The starting design was a 125-residue nanobody set against a RelE/ParE family toxin from a type II toxin-antitoxin system in Verrucomicrobiota. All structures and binding outcomes here are computed predictions, not measurements.

Target sequence: MREIVFYESDLGNKPVEEFLDNLDPAPRAKVVRTLELLRAQHIVPSKFWQKLSGTNLWELRVEYAGNIYRLLAATAKGNRVILVHGFQKKSQKTPRQDMEIAEQRQKGYLQTHGYL

Starting nanobody: QVQLVESGGGSVQAGGSLRLSCAASGQTFTVFLVGWFRQAPGKEREGVAALLKLIGKTYYADSVKGRFTVSLDNAKNTVYLQMNSLKPEDTALYYCAAGLSLSRTKLSPSAYDYWGQGTQVTVSA

Numbering runs sequentially along each chain, with no antibody scheme. All three of the nanobody's binding loops reached the toxin. In CDR1, Phe29 rested on target Ala29, and Phe32 on target Arg28 and Val32. In CDR2, Leu54 lay against target Phe6, Leu35 and Glu36, while Ile55 covered Ile4 and Phe6 on a target strand.

In CDR3, the Leu100 backbone hydrogen-bonded to target Arg28, and Ser101, Ser103 and the Leu102 backbone to target Asp21. Leu102 also touched target Glu17 and Leu20, and Ser103 touched target Glu17 and Glu18. Binder Lys106 sat near another positive charge, target Lys14.

The first variant swapped threonine 30 to isoleucine, isoleucine 55 to threonine and glycine 56 to arginine, and its modelled complex appeared more stable than the starting one. Binder Thr55 kept the contacts with target Ile4 and Phe6, and binder Leu54 now reached Ile4 too. Position 30 made no lasting contact either way, while Arg56 came close to the like-charged target Arg39. No single swap can be credited. All three were kept in the new parent, the best design so far and the base for further swaps.

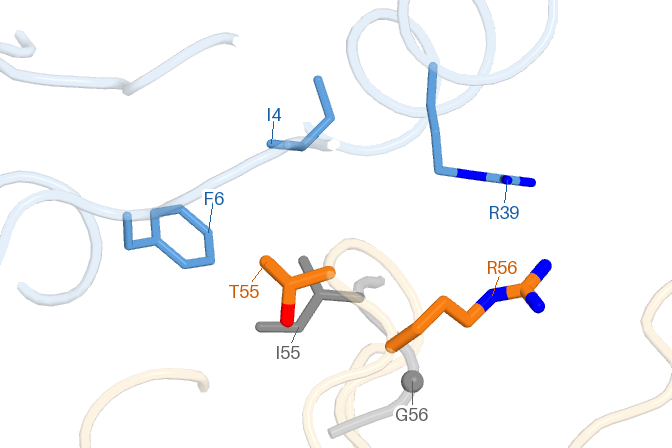
Isoleucine 55 to threonine and glycine 56 to arginine, with old side chains in gray, new ones in orange, and target Ile4, Phe6 and Arg39 in blue. Throughout, dashed lines are the polar contacts of just the one model drawn; the text follows the consensus of the predictions, so the two can differ.

With threonine 55 to serine, leucine 100 to glutamine and serine 103 to histidine, the binder's predicted hold was far weaker than the parent's. No reliable pose emerged, so the new contacts are unknown. Histidine may have been too bulky where serine had bonded to target Asp21, though either other swap could have contributed.

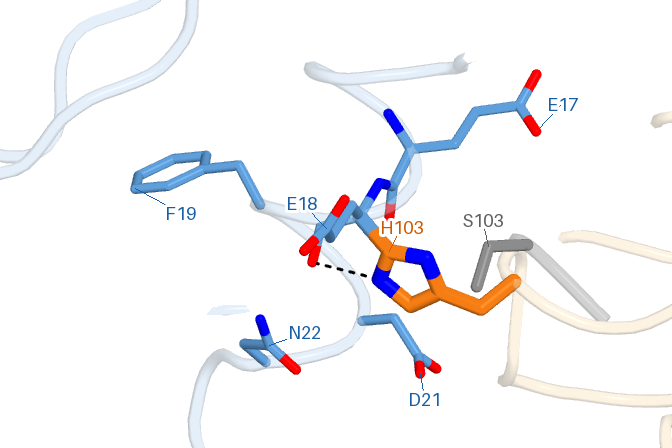
Serine 103 to histidine near target Glu17, Glu18 and Asp21.

Swapping isoleucine 30 to tryptophan and threonine 55 to tryptophan brought a large computed loss in complex formation. The nanobody could not be placed with confidence. Since only Thr55 had been in steady contact, crowding at target Ile4 and Phe6 is a plausible cause.

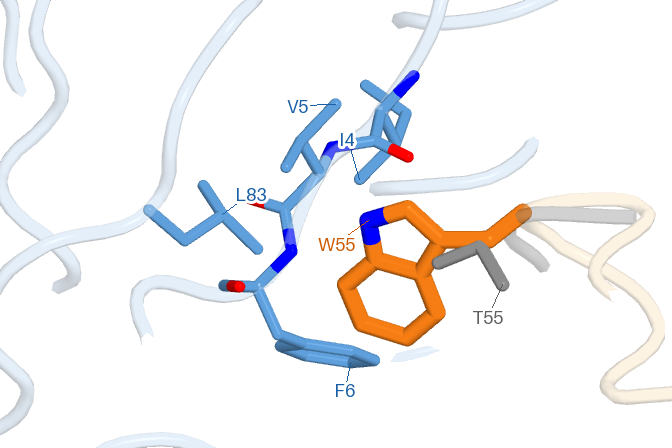
Threonine 55 to tryptophan, overlaid on the parent's pose beside target Ile4 and Phe6.

Binding was next evaluated for leucine 52 to lysine with leucine 54 to phenylalanine, a pair predicted to hurt it badly. Both leucines had touched target Phe6, and the variant found no dependable arrangement. A charge and a rigid ring may have been more than this greasy patch could accommodate.

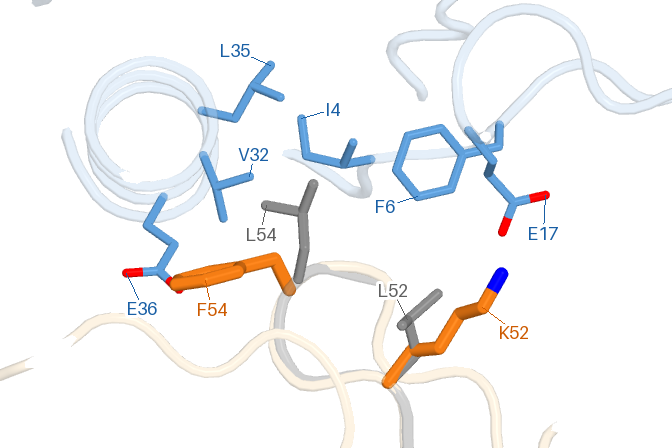
Leucine 52 to lysine and leucine 54 to phenylalanine, overlaid on the parent's pose near target Ile4, Phe6, Leu35 and Glu36.

Calculations indicated that leucine 33 to valine with leucine 100 to isoleucine favored complex formation. Position 33 still had no steady partner, and position 100 kept its backbone hydrogen bond to target Arg28. The new contact was nearby, between binder Leu102 and target Phe6. Valine and isoleucine branch close to the backbone and may have subtly repositioned the loops. This variant became the parent.

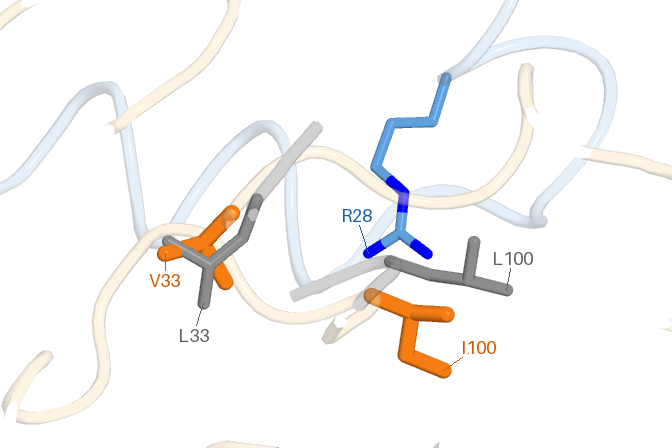
Leucine 100 to isoleucine and leucine 33 to valine, with target Arg28.

Carrying threonine 55 to tryptophan and leucine 102 to asparagine, the modelled complex appeared far less stable than the parent. Its geometry was uncertain. Leu102 had nestled among target Phe6, Glu17 and Leu20, where a polar amide would probably fit poorly, but tryptophan at 55 had already featured in one large loss.

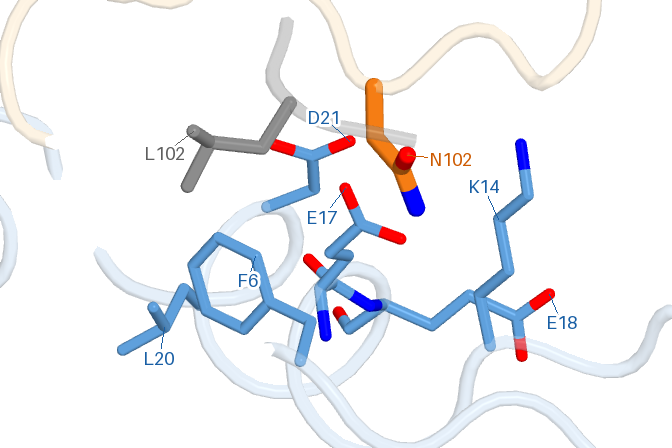
Leucine 102 to asparagine, overlaid on the parent's pose among target Phe6, Glu17, Leu20 and Asp21.

In the variant with leucine 52 to threonine, threonine 55 to glutamate and leucine 102 to phenylalanine, the predicted hold was weaker. Phe102 extended its packing to target Asp21 and Val32, and Glu55 hydrogen-bonded to the backbone of target Phe6. However, Glu55 also approached the negative target Glu17, Thr52 let go of Phe6, and binder Ser103 stopped resting on target Glu17 and Glu18. These costs apparently outweighed the additions.

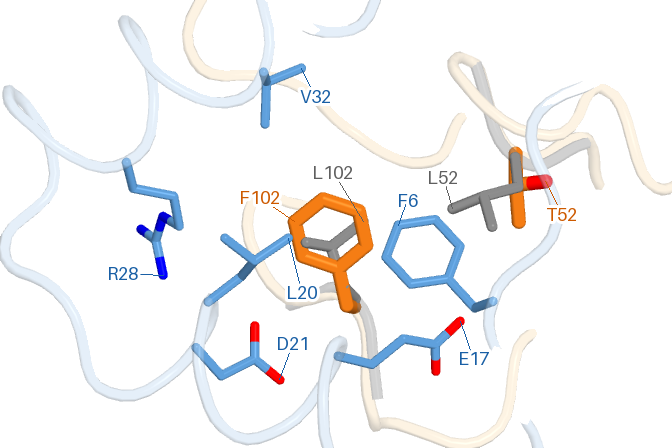
Leucine 102 to phenylalanine and leucine 52 to threonine, with target Phe6, Glu17, Leu20, Asp21 and Val32.

For phenylalanine 29 to glutamine alone, the computed consequence was a loss in binding. The ring had covered Ala29 on a target helix, whereas glutamine found no lasting contact. Alanine's side chain is just a methyl group, which likely suits a broad nonpolar face better than a flexible amide.

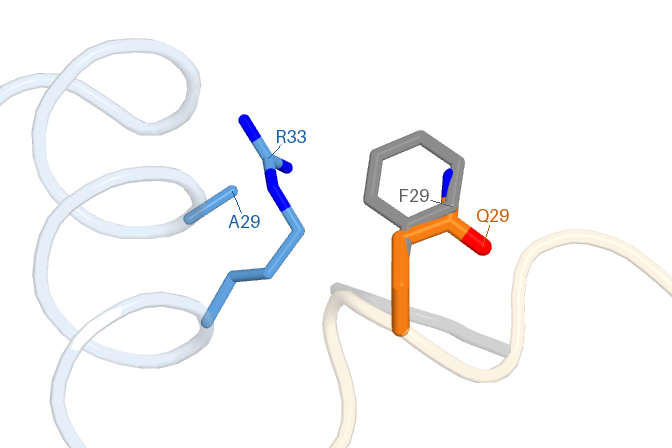
Phenylalanine 29 to glutamine beside target Ala29 and Arg33.

Threonine 55 to phenylalanine and isoleucine 100 to valine were evaluated together and predicted to hurt binding. Phe55 kept target Ile4 but left Phe6 for Leu35, Glu36 and Arg39, while Val100 preserved the backbone bond to target Arg28. Binder Leu54 lost target Ile4, and binder Leu102 lost target Phe6. That disturbed packing may explain the result, despite a new backbone bond from Ser103 to target Lys14 and the separation of Arg56 from target Arg39.

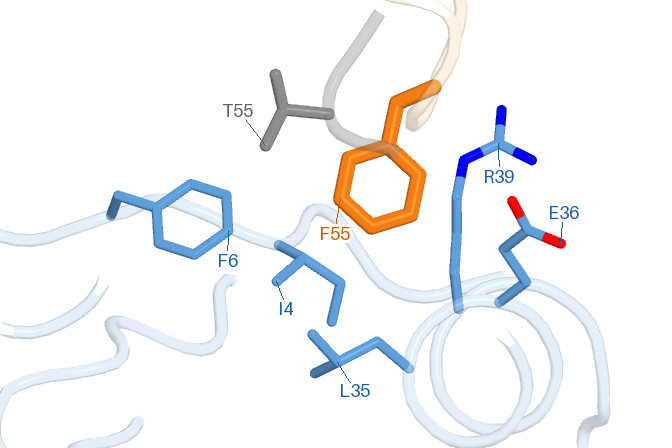
Threonine 55 to phenylalanine among target Ile4, Phe6, Leu35, Glu36 and Arg39.

According to the calculations, phenylalanine 29 to valine disfavored complex formation. Valine did not hold on to target Ala29, and although binder Ile30 took up that contact, it did not make up the difference. Taken with the glutamine result, this suggests that position 29 needed reach as well as a nonpolar surface.

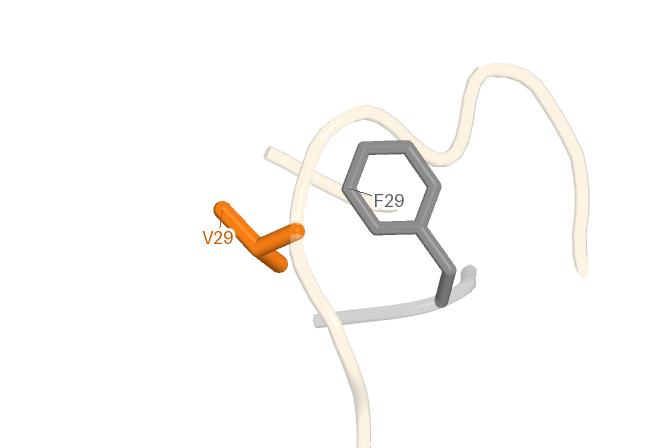
Phenylalanine 29 to valine, with the parent overlaid on the variant's pose and no target residue near enough to draw.

With serine 101 to histidine and serine 103 to lysine, the modelled complex looked much less stable. His101 still hydrogen-bonded to target Asp21 and also leaned against it. Lys103, though, lost all of serine's contacts, and binder Leu102 came away from target Leu20, while binder Arg104 gained a bond to the backbone of target Gly12. Lysine might seem a natural match for an acidic helix, but it was probably too long for this spot.

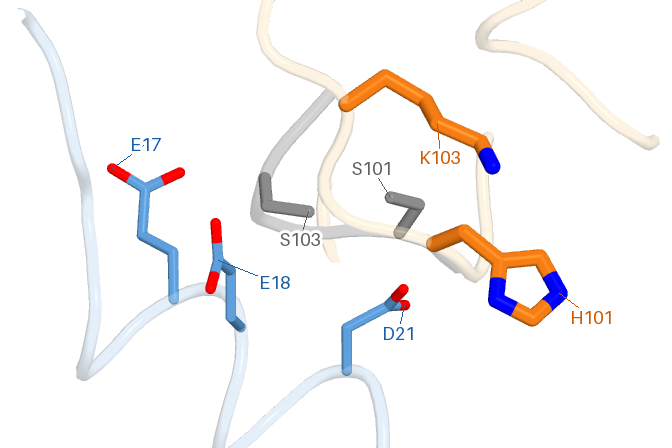
Serine 103 to lysine and serine 101 to histidine, with target Glu17, Glu18 and Asp21.

After swaps of isoleucine 100 to aspartate, serine 101 to arginine and leucine 102 to arginine, the expected hold on the toxin was far weaker. There was no trustworthy pose to inspect. The old residues had bonded to target Arg28 and Asp21, so the new charges looked complementary on paper, but they may have sacrificed the close fit and leucine's nonpolar packing.

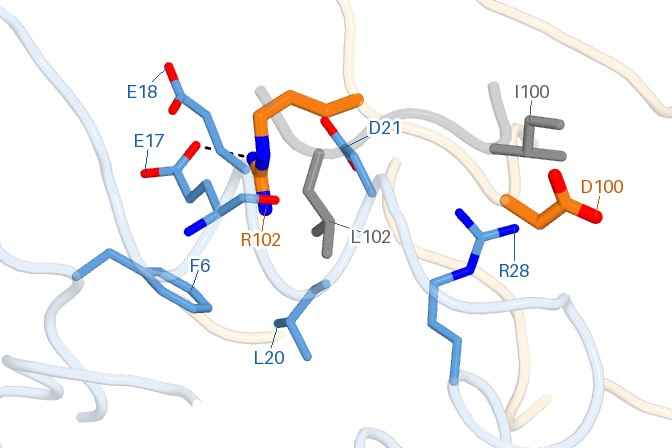
Leucine 102 to arginine and isoleucine 100 to aspartate near target Phe6, Leu20, Asp21 and Arg28.

Serine 103 to glutamine, on its own, produced a large predicted loss in binding. Glutamine still lay against target Glu17 and Glu18 and kept the backbone bond to target Asp21, but the side-chain hydrogen bond to Asp21 was gone. This points to serine's short, well-placed hydroxyl as an important anchor that a longer polar group could not replace.

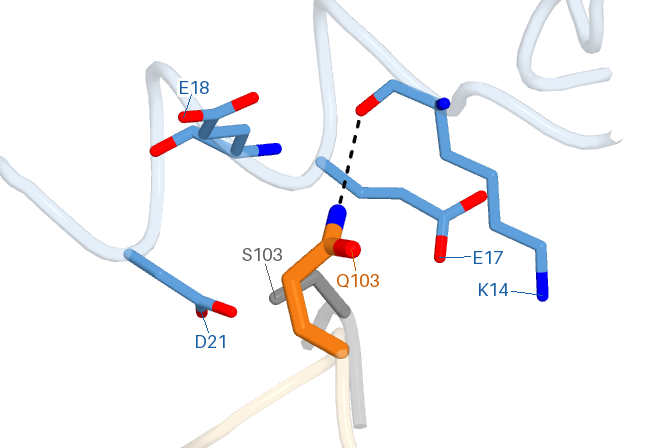
Serine 103 to glutamine beside target Lys14, Glu17, Glu18 and Asp21.

When phenylalanine 32 to isoleucine and leucine 54 to lysine were evaluated, they sharply hurt computed binding. The model could not settle where the nanobody sat. Phe32 had touched target Arg28 and Val32, and Leu54 had been tucked against target Ile4, Phe6, Leu35 and Glu36. Burying a charge in that largely nonpolar site is a likely cost, though it was not tested alone.

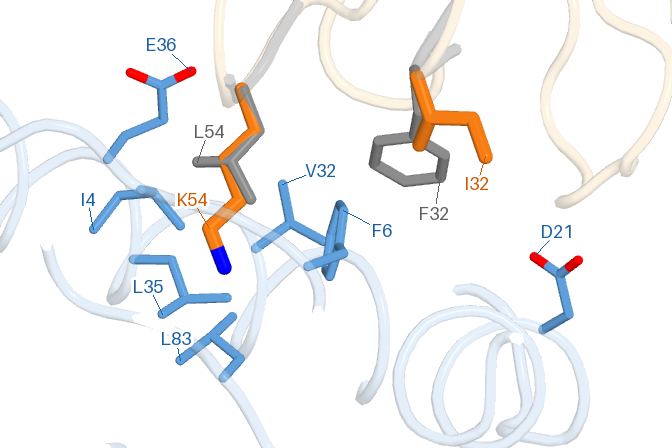
Leucine 54 to lysine and phenylalanine 32 to isoleucine, overlaid on the parent's pose near target Ile4, Phe6, Val32 and Leu35.

Phenylalanine 32 to asparagine was calculated to favor complex formation. Where the ring had pressed against target Arg28 and Val32, the smaller, polar asparagine only grazed them. The contacts do not explain the gain, but they suggest the ring was dispensable. Asn32 was carried into the new parent.

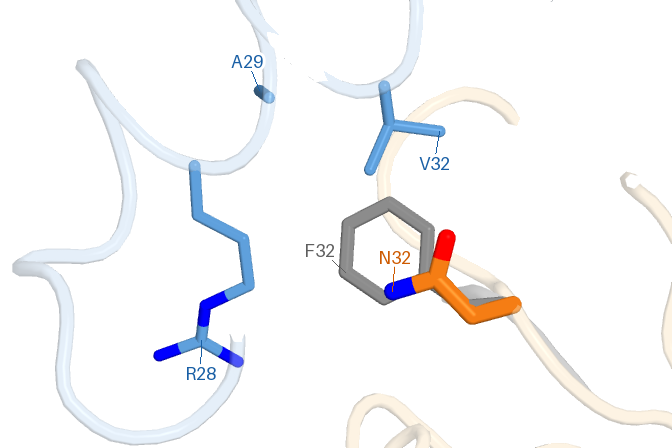
Phenylalanine 32 to asparagine beside target Arg28, Ala29 and Val32.

Bearing leucine 54 to isoleucine and leucine 102 to lysine, the complex was predicted to be far less stable than the parent. No convincing placement was found. Both leucines had met target Phe6, so a charge at 102, altered branching at 54, or both could have spoiled that shared packing.

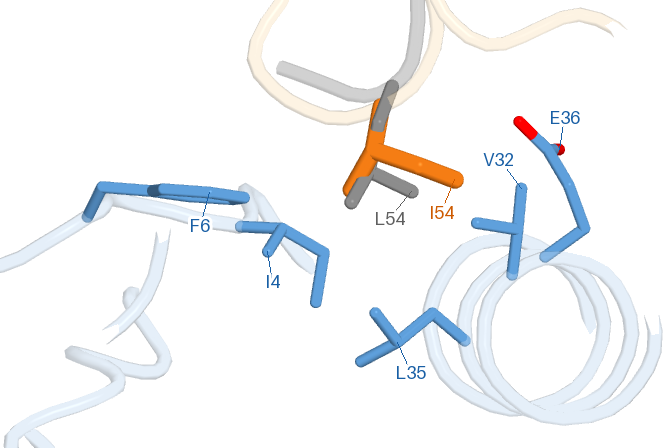
Leucine 54 to isoleucine among target Ile4, Phe6, Val32, Leu35 and Glu36.

In the variant with leucine 52 to isoleucine and alanine 111 to serine, the modelled hold was stronger. Ile52 only brushed target Phe6, on which leucine had rested, and position 111 had no steady contact before or after. Binder Phe29 regained its contact with target Ala29, which had lapsed in the parent, so a small shift in seating may be responsible. Both swaps were kept.

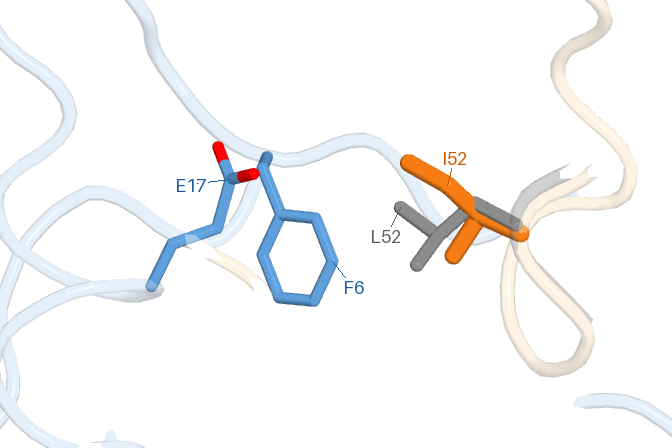
Leucine 52 to isoleucine near target Phe6 and Glu17.

Swapping phenylalanine 29 to tyrosine, arginine 56 to leucine and lysine 106 to arginine gave a computed loss in complex formation. Tyr29 stayed on target Ala29, and Arg106, like the parent's lysine, formed a salt bridge with target Glu17 while sitting near target Lys14. Leu56 removed the like-charge pairing with target Arg39, which gained hydrogen bonds to the backbones of binder Lys53 and Leu54. These seemingly benign changes leave the loss unexplained.

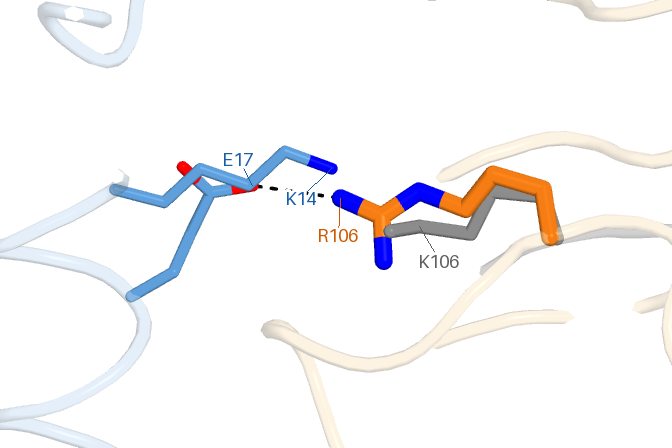
Lysine 106 to arginine beside target Lys14 and Glu17.

The best design overall was therefore the parent carrying Ile30, Asn32, Val33, Ile52, Thr55, Arg56, Ile100 and Ser111. Its predicted binding was far better than the starting design's, and its interface was modelled with confidence.

Final nanobody: QVQLVESGGGSVQAGGSLRLSCAASGQTFIVNVVGWFRQAPGKEREGVAALIKLTRKTYYADSVKGRFTVSLDNAKNTVYLQMNSLKPEDTALYYCAAGISLSRTKLSPSSYDYWGQGTQVTVSA

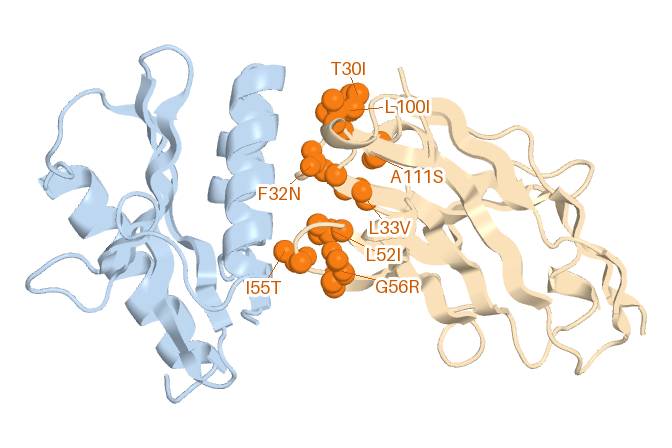
The whole final complex, with the target in pale blue, the binder in pale orange and side chains that differ from the start as orange spheres.

For this toxin, the predictions favor a binder that pairs nonpolar packing around target Phe6 with hydrogen bonds to target Asp21. Binder Leu54 and Leu102 supply the packing, helped by a compact residue such as threonine at 55. Ser101, Ser103 and the backbone at 102 and 103 supply the hydrogen bonds, with the clearest evidence for a small hydroxyl side chain at 103. At binder position 29, phenylalanine is preferred over glutamine or valine for covering target Ala29, whereas position 32 does better with asparagine than with phenylalanine.

The predictions argue against long side chains at 103, large rings at 55, and charged or polar replacements for the leucines at 54 and 102, although the latter two lessons rest on combined swaps. Adding positive charge opposite the acidic helix was no shortcut. Every predicted gain left binder Phe29, Leu54 and residues 101 to 103 intact and adjusted the residues around them.